# Side-chain replacements in an antibody Fv against a DUF3168 protein

The target was a DUF3168 domain-containing protein from Lachnospiraceae: MKTAEQAIHDCLWKYLAAKLPVYESRPMKDVGYPFGDFEDFSTGYLATKGRALPQITVNLNIWDKHEKRSNVSAICSHLMDYARGLEKAYGYEVSLRISDSTFTINEDRTVTPSIWRGMVSLVFDIL

The starting binder was an antibody Fv: VH: QITLKESGPTLVKPTQTLTLTCSFSGFSATDDNFVVGWIRQPPGKALEWLALINSYDTKQHTTSLKTRLTISKDTSKNQVVLTMTNMDPVDTATYYCARLFIDEVTGSTTIDIWGQGTTVTVSS VL: ELVLTQPPSVSAAPGQKVTISCSGSSSSLGDYDISWYQQLPGTAPKLLIYDDDERPSGIPDRFSGSKSGTSATLGITGLQTGDEADYYCGTLDLRKMVYVFGGGTELTVL

Structure prediction before any mutation:
């Protein structure tokens, strides 16, 4: 049986892996572009009267070449749309907390030519 | 209605480069779930996946033919193009283009619409 | 690399039931969503079953799919002579992002 964190991970993985290469952490070698990687998952709890509800935070990255900023923007935007529409994850009822979920596109100038990084943070409530 | 149609030469000589075009309608190469691929079938033999391309320009090729295959798309023409270099008589097959469907909830991927196929013979 | 293995042929009489297996090279197909394709003689393949057990519109319910452990199964009941075809299983190999077909099964209706 999956935990709520694993259930969210597996849904996001399946969605992204159908669109680009995805890794559990940033690859150490050149794997080409575009690709995605997961950074971290955290489980928090929101206490209510008589219950504690899990809240899952996911951080991940989308990478592409210097000339492909618009592609990073599109992938991040569509990932947000997928996450917004996700209502079930392996038997868990889930809902994206859109007000706490973001993405930011940054240029990584530590390599030449530079590359683009879409930094995505998603927050899900488990209902 | 969604359609895909293959076009290109029906006869090529060994060592020549084959270029096949998939013309599609009823969907767009800018859609998040756009995926088009190529499959071939030698006479009397099994289906063999060749390559795919999606809206994000992610490209994947079957490992055994990776150095011979190039796949690209022309969004304005609603076309996907497969190029295969150094053709050999063993490459004689029917070539299909097809749409892959991705279920946005489960992430499952299937080939939901097939072109009619085009037969390519490689002979001197 | 994922390999899908099917029997090369099966046969049964009209009205009978047949099953066609699809076995994975890995220890489990649990991470893969299996599709089945029917290829009538001289035609392009068409989608028969997706997501292990779902039928597209227009496919009669005598076609069914299931998956358990390391294998998937296509079931056909009430066999008709028009069911004579080649049947392929397929899935996306998530590790390589490539599509994989089984070797195909020739169904003969005697």
């Amino acid at each position: 049986m999956k935990t709520a964190e694993q259930a969210i991970h597996d849904c996001l993985w399946k969605y992204l892996a159908a669109k680009l290469p995805v890794y559990e952490s940033r690859p150490m070698k050149d794997v080409g572009y575009p690709f995605g990687d997961f950074e971290d998952f955290s489980t928090g709890y929101l206490a209510t009267k008589g219950r504690a509800l899990p809240q899952i935070t996911v951080n991940l990255n989308i990478w592409d070449k210097h000339e492909k900023r618009s592609n990073v923007s599109a992938i991040c935007s569509h990932l947000m749309d997928y996450a917004r529409g996700l209502e079930k994850a392996y038997g868990y009822e889930v809902s994206l907390r859109i007000s706490d979920s973001t993405f930011t596109i940054n240029e990584d100038r530590t390599v030449t030519p530079s590359i683009w990084r879409g930094m995505v943070s998603l927050v899900f409530d488990i209902l | 209605q969604i359609t895909l149609k293959e076009s290109g030469p029906t006869l090529v000589k060994p060592t020549q480069t084959l270029t096949l075009t998939c013309s599609f309608s009823g969907f767009s190469a800018t859609d998040d779930n756009f995926v088009v691929g190529w499959i071939r079938q030698p006479p009397g033999k099994a289906l063999e996946w060749l390559a795919l391309i999606n809206s994000y320009d992610t490209k994947q090729h079957t490992t055994s033919l990776k150095t011979r295959l190039t796949i690209s798309k022309d969004t304005s023409k609603n076309q996907v193009v497969l190029t295969m270099t150094n053709m050999d008589p063993v490459d004689t097959a029917t070539y299909y283009c097809a749409r892959l469907f991705i279920d946005e909830v489960t992430g499952s991927t299937t080939i939901d619409i097939w072109g009619q196929g085009t037969t390519v013979t490689v002979s001197s | 690399e994922l390999v899908l293995t099917q029997p090369p042929s099966v046969s049964a009489a009209p009205g009978q039931k047949v099953t066609i297996s699809c076995s994975g090279s890995s220890s489990s197909l649990g991470d893969y969503d299996i599709s089945w394709y029917q290829q009538l003689p001289g035609t392009a393949p068409k989608l028969l079953i997706y997501d292990d057990d779902e039928r597209p519109s227009g496919i009669p319910d005598r076609f069914s799919g299931s998956k358990s452990g390391t294998s998937a199964t296509l079931g056909i009941t009430g066999l008709q002579t028009g069911d004579e075809a080649d049947y392929y299983c397929g899935t996306l190999d998530l590790r390589k992002m490539v599509y994989v077909f089984g070797g195909g099964t020739e169904l003969t209706v005697l």

Every statement here about binding comes from computed structures and outcomes, not from measurement. Residues are numbered sequentially along each chain; those marked heavy or light belong to the binder, and all others to the target.

The site was largely helical, with adjoining loops. At the start, heavy Asp32 formed a salt bridge with Lys19, while heavy Asn54 and heavy Thr58 hydrogen-bonded to that lysine's backbone. Heavy Tyr56 lay against Lys19, Asn71, Ala74 and Ile75, and heavy Ile102 against Ala18. Each trial made one replacement in the best design so far, called the reference.

## 1. Light Met97→Arg

Checked in silico, light Met97→Arg looked like an upgrade. In CDR-L3, methionine had rested on the target loop residues Leu20 and Pro21, and arginine did likewise, as its long aliphatic stem allows. Nearby, light Leu94 gained contact with Trp13. That adjustment may have helped, but the contacts of the replaced residue did not themselves explain the gain. The variant became the reference.

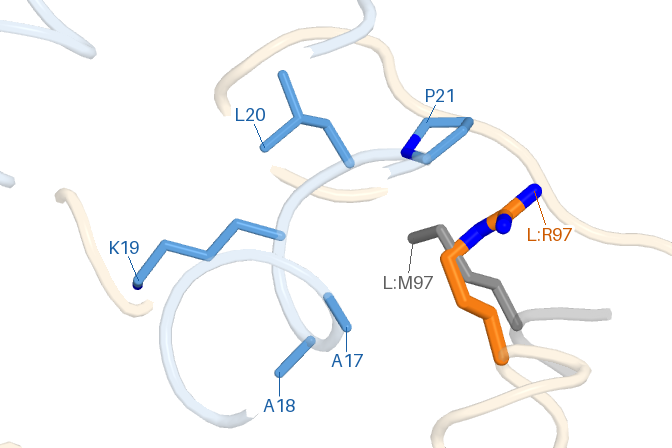
Light Met97→Arg beside target residues Ala17 to Pro21, with the old side chain in gray, the new in orange and the target in blue. These views use one predicted model apiece and draw its polar contacts as dashes; the discussion ignores those that don't recur across predictions.

## 2. Light Leu94→Lys

Light Leu94→Lys left predicted affinity about unchanged. This CDR-L3 leucine had touched Trp13, Lys14, Ala17 and Ala18 on a target helix, whereas lysine found no stable partner. Heavy Asp32 also lost its hydrogen bond to His78, and light Arg97 its contact with Pro21. That these losses cost so little suggested that leucine had contributed only modestly. The reference was retained.

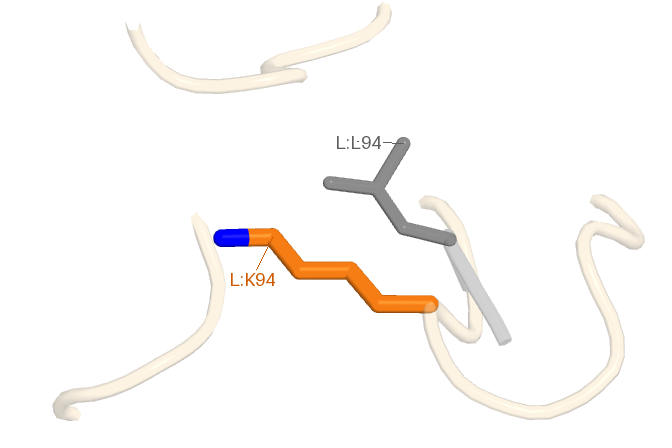
Light Leu94→Lys, with the old binder laid onto the new pose and no target residue near enough to draw.

## 3. Heavy Asp57→Gln

With heavy Asp57→Gln, modelled binding weakened. The CDR-H2 aspartate had formed a salt bridge with Lys68, which glutamine only grazed. A neutral amide cannot balance a lysine's charge as a carboxylate does, so the missing ion pair was the likely cause. Aspartate stayed.

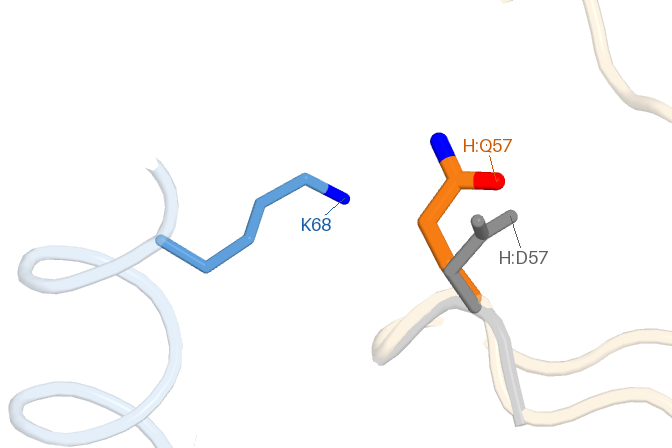
Heavy Asp57→Gln with target Lys68.

## 4. Heavy Tyr56→Trp

In the heavy Tyr56→Trp variant, computed affinity decreased relative to the reference. At this CDR-H2 position, tryptophan still met Lys19 and Ile75 and kept a backbone hydrogen bond to Asn71, but it packed against Leu20 and His78 in place of Asn71 and Ala74. Tyrosine's hydrogen bond to His78 disappeared, as did the salt bridge and backbone hydrogen bond from heavy Asp32 to Lys19. The larger ring, lacking a hydroxyl, probably disturbed this polar network, and it was not carried forward.

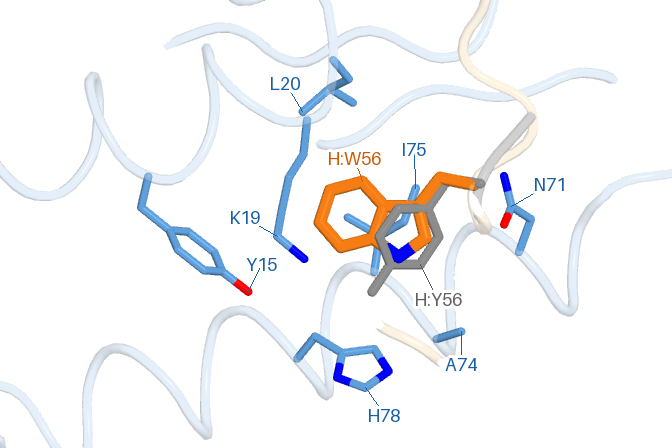
Heavy Tyr56→Trp among target Lys19, Leu20, Asn71, Ala74, Ile75 and His78.

## 5. Light Leu94→Phe

Against the target, light Leu94→Phe made for a far better predicted binder. Phenylalanine gave up leucine's contacts with Ala17 and Ala18, remained against Trp13 and Lys14, and added a backbone hydrogen bond to Trp13. Elsewhere, heavy Glu104 gained a hydrogen bond to Tyr15, and light Asp31 formed a salt bridge with Lys2 while approaching the like-charged Asp10.

There were costs: heavy Asp32 lost its salt bridge and backbone hydrogen bond to Lys19, and heavy Tyr56 left Ala74. A flat aromatic ring suits both a tryptophan and a lysine's stem, and it may have seated the light chain well enough to outweigh these losses. This variant became the reference.

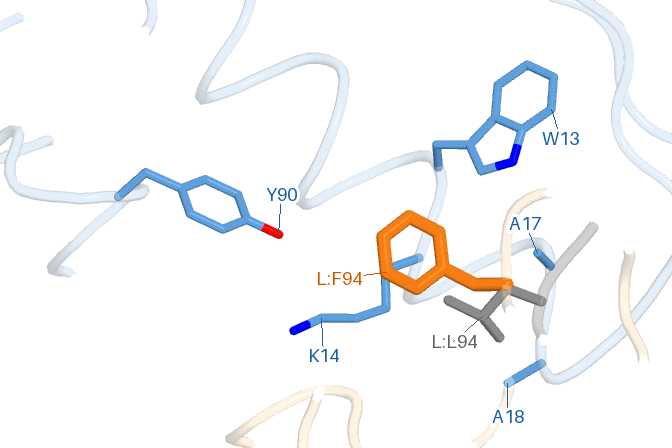
Light Leu94→Phe with target Trp13, Lys14, Ala17, Ala18 and Tyr90.

## 6. Light Arg97→Lys

The binder with light Arg97→Lys was predicted to underperform the reference by a wide margin. In the current reference, arginine lay against Ala17, Leu20 and Pro21 and hydrogen-bonded to the backbones of Ala17 and Leu20. Lysine bonded instead to the backbone of Val22 and lost the packing. Positive charge alone was apparently insufficient; a broad guanidinium group can span backbone carbonyls more readily than an amine. Arginine was kept.

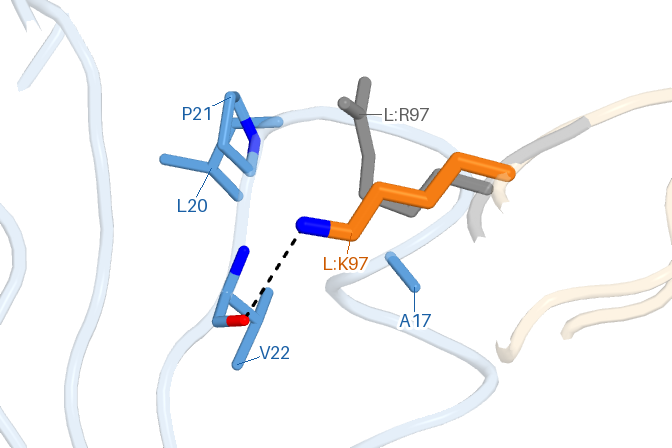
Light Arg97→Lys with target Ala17, Leu20, Pro21 and Val22.

## 7. Light Leu92→Phe

Examined in silico, light Leu92→Phe looked like an even trade. Leucine in this CDR-L3 position touched Ala18, and phenylalanine reached Ala17 as well. The same exchange of side chains had mattered greatly at light position 94, so the value of a ring evidently depended on its surroundings. The reference stood.

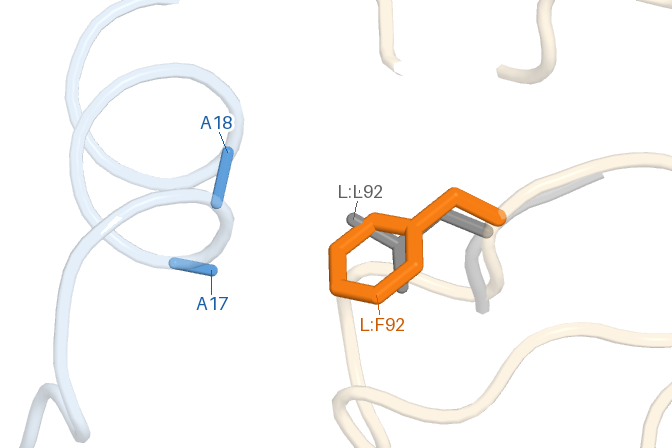
Light Leu92→Phe beside target Ala17 and Ala18.

## 8. Heavy Thr58→Val

Heavy Thr58→Val kept computed affinity roughly where it was. Valine has a methyl in place of threonine's hydroxyl, and this CDR-H2 residue accordingly exchanged a hydrogen bond to the Lys19 backbone for nonpolar contact with Leu20 and Pro34. Light Phe94 lost its backbone bond to Trp13, while light Asp31 and light Arg95 moved clear of like charges on the target. Gains and losses may have cancelled, and threonine remained.

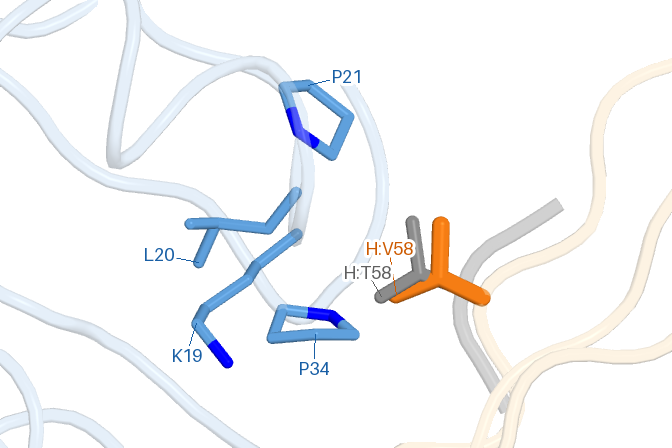
Heavy Thr58→Val with target Lys19, Leu20, Pro21 and Pro34.

## 9. Light Asp31→Trp

With light Asp31→Trp, predicted binding weakened sharply. In CDR-L1, tryptophan preserved a backbone hydrogen bond to Lys14, but it lost contact with Tyr90 and merely leaned on Lys2, where aspartate had made a salt bridge. Light Phe94 also lost its backbone bond to Trp13. Removing the charge and adding bulk seemed to cost much more than any relief of repulsion from Asp10 returned. The replacement was dropped.

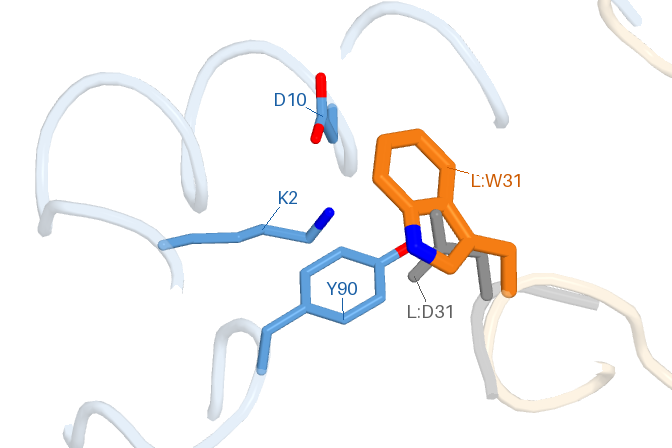
Light Asp31→Trp with target Lys2, Asp10 and Tyr90.

## 10. Heavy Asn54→Thr

In the heavy Asn54→Thr variant, modelled affinity increased relative to the reference. Threonine preserved the hydrogen bond from CDR-H2 to the Lys19 backbone and also packed against that residue. Heavy Asp32 recovered its salt bridge with Lys19 and heavy Tyr56 its contact with Ala74, although heavy Glu104 no longer rested on Tyr15. Offering both a hydroxyl and a methyl, threonine plausibly tightened the fit around Lys19. The variant became the reference.

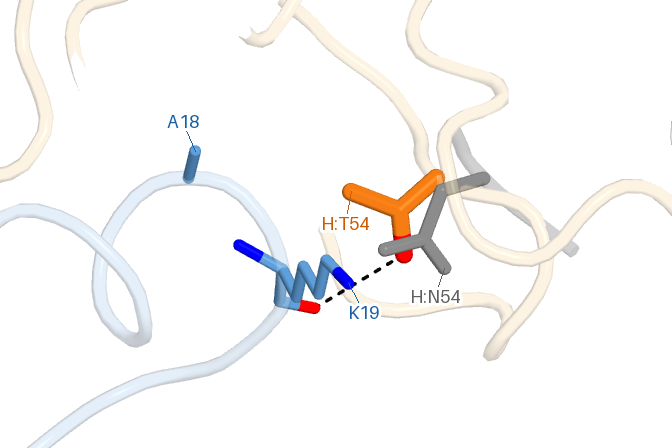
Heavy Asn54→Thr beside target Ala18 and Lys19.

## 11. Light Phe94→Leu

Light Phe94→Leu made for a far worse binder in the prediction. Leucine again spread onto Ala17 and Ala18, but the backbone hydrogen bond to Trp13 vanished, along with the salt bridge from light Asp31 to Lys2. New hydrogen bonds from the heavy chain to Tyr15 and His78 did not compensate. This reversal of trial 5 supported the inference that the ring helped position the light chain. Phenylalanine stayed.

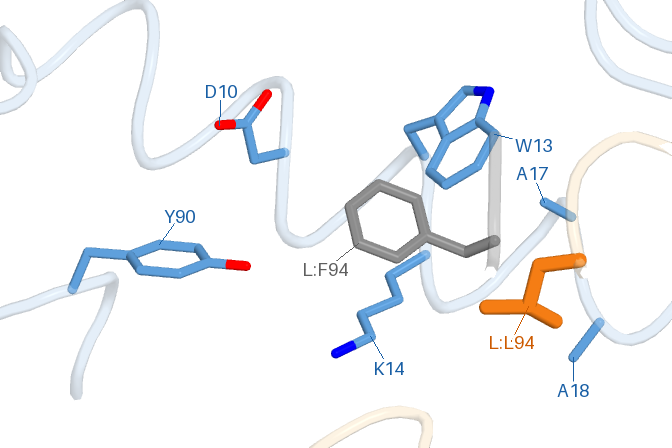
Light Phe94→Leu with target Asp10, Trp13, Lys14, Ala17, Ala18 and Tyr90.

## 12. Heavy Ile102→Leu

The binder with heavy Ile102→Leu approximately matched the reference in predicted affinity. Both isomers, placed in CDR-H3, lay against Tyr15, Ala18 and Lys19. This patch appeared to accept an aliphatic group of that size regardless of its branching. Isoleucine was retained.

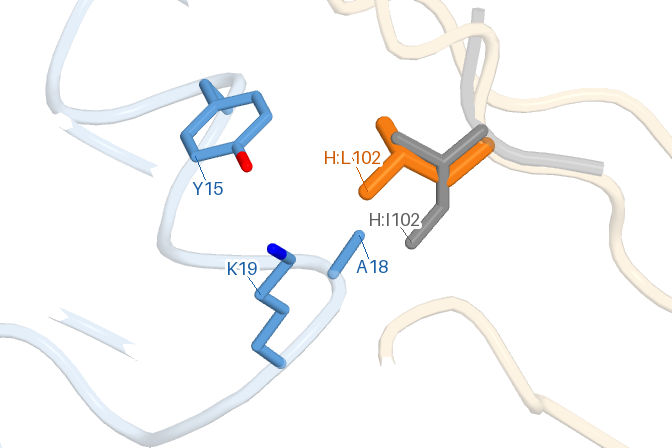
Heavy Ile102→Leu with target Tyr15, Ala18 and Lys19.

## 13. Heavy Gly107→Gln

Checked in silico, heavy Gly107→Gln looked like a severe downgrade. The CDR-H3 glycine had scarcely reached Lys14, Tyr15 and Tyr82, whereas glutamine pressed against them. New hydrogen bonds appeared elsewhere, but heavy Ile102 lost contact with Lys19, heavy Tyr56 left Ala74, and light Asp31 lost a backbone bond to Tyr90. These mixed changes did not readily explain so large a decline. The loop may have needed glycine's small size or backbone freedom, and glycine was kept.

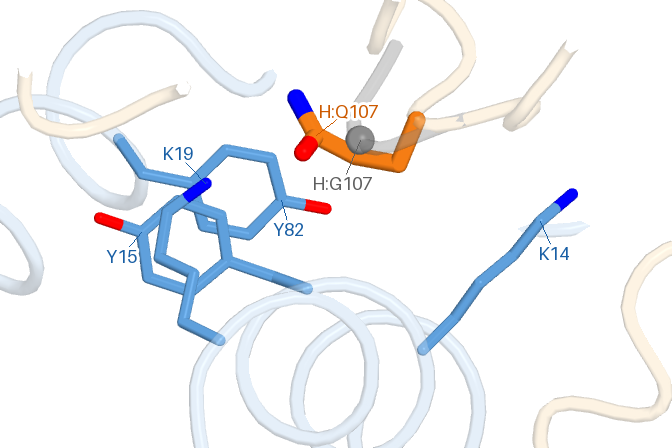
Heavy Gly107→Gln among target Lys14, Tyr15, Lys19 and Tyr82.

## 14. Heavy Val105→Gly

Heavy Val105→Gly left expected affinity essentially unchanged. Either residue at this CDR-H3 position only brushed Tyr82 and Leu86, so removing the side chain probably sacrificed little. The reference did not change.

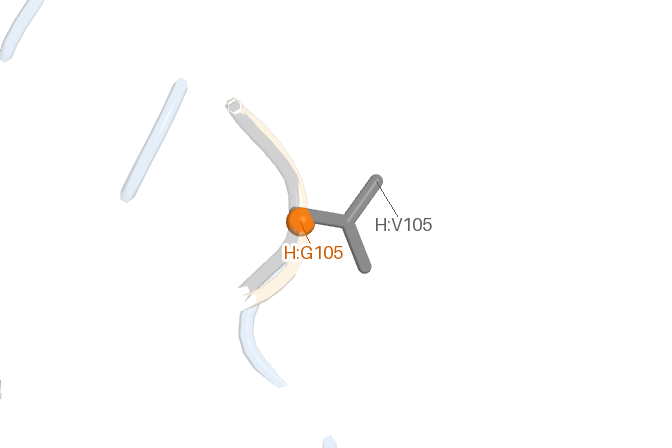
Heavy Val105→Gly, with no target residue close enough to be shown.

## 15. Light Arg97→Ile

With light Arg97→Ile, computed binding weakened greatly. Isoleucine still touched Ala17 and Pro21, but it left Leu20, and its hydrocarbon side chain could not donate hydrogen bonds to the target backbone. Among other losses, light Arg95 gave up a salt bridge with Asp10. Together with the methionine and lysine results, this suggested that the position favored arginine's combination of reach and a broad hydrogen-bonding tip. Arginine remained.

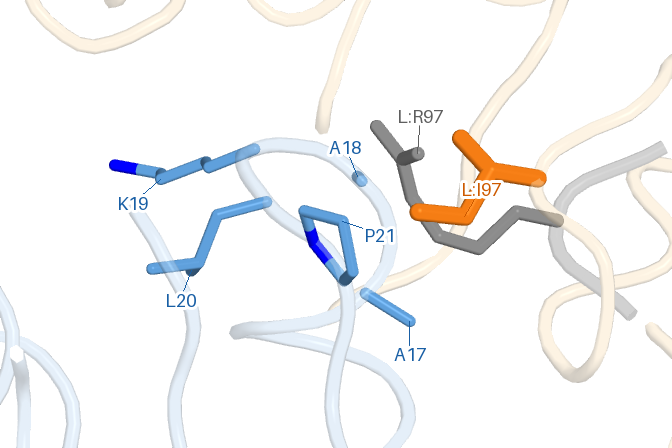
Light Arg97→Ile beside target residues Ala17 to Pro21.

## 16. Light Asp31→Gln

In the light Asp31→Gln variant, predicted affinity fell relative to the reference. Glutamine kept the backbone hydrogen bond to Tyr90 and packed against that residue, but made no salt bridge with Lys2. A new ion pair between light Arg95 and Glu24 did not make up the difference. As with tryptophan, the attraction to Lys2 seemed worth more than escaping Asp10, and aspartate was retained.

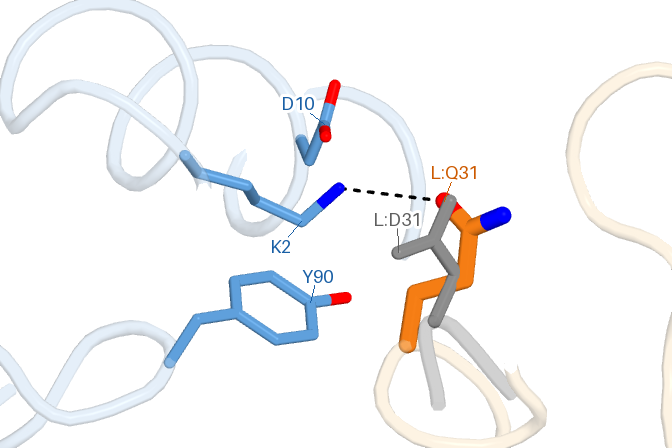
Light Asp31→Gln with target Lys2, Asp10 and Tyr90.

## The final design

The best design was the reference established in trial 10, carrying light Met97→Arg, light Leu94→Phe and heavy Asn54→Thr. It was predicted to bind far better than the start, and its interface was modelled with confidence.

Its sequence was: VH: QITLKESGPTLVKPTQTLTLTCSFSGFSATDDNFVVGWIRQPPGKALEWLALITSYDTKQHTTSLKTRLTISKDTSKNQVVLTMTNMDPVDTATYYCARLFIDEVTGSTTIDIWGQGTTVTVSS VL: ELVLTQPPSVSAAPGQKVTISCSGSSSSLGDYDISWYQQLPGTAPKLLIYDDDERPSGIPDRFSGSKSGTSATLGITGLQTGDEADYYCGTLDFRKRVYVFGGGTELTVL

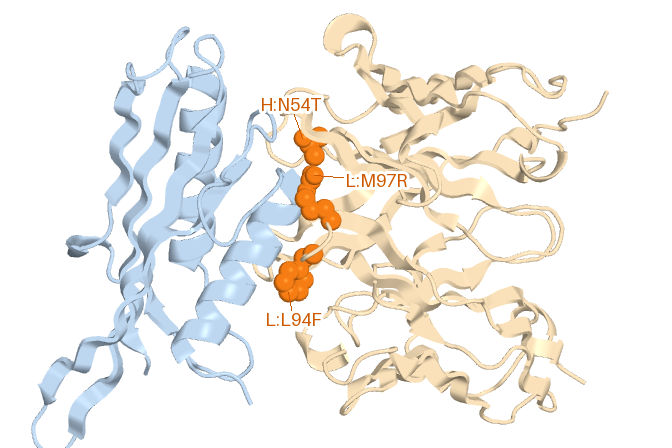
The whole final complex, with the target in pale blue, the binder in pale orange and the side chains that differ from the start as orange spheres.

## What this target wants from a binder

On the light chain, the predictions favored phenylalanine at 94 against Trp13 and Lys14, arginine at 97 to engage the backbone of Ala17 and Leu20, and aspartate at 31 opposite Lys2. Salt bridges from light Asp33 to Lys14 and from light Arg95 to Asp10 completed this side, though neither was tested directly.

On the heavy chain, they favored a close fit around Lys19, with threonine at 54 and tyrosine at 56 alongside the salt bridge from heavy Asp32, as well as a negative charge at 57. Heavy positions 58, 102 and 105 and light position 92 tolerated the replacements tried without benefiting from them.

The predictions argued against neutralizing light Asp31 or heavy Asp57, enlarging heavy Tyr56 or heavy Gly107, removing the ring of light Phe94, and treating lysine or a hydrophobic residue as a substitute for light Arg97.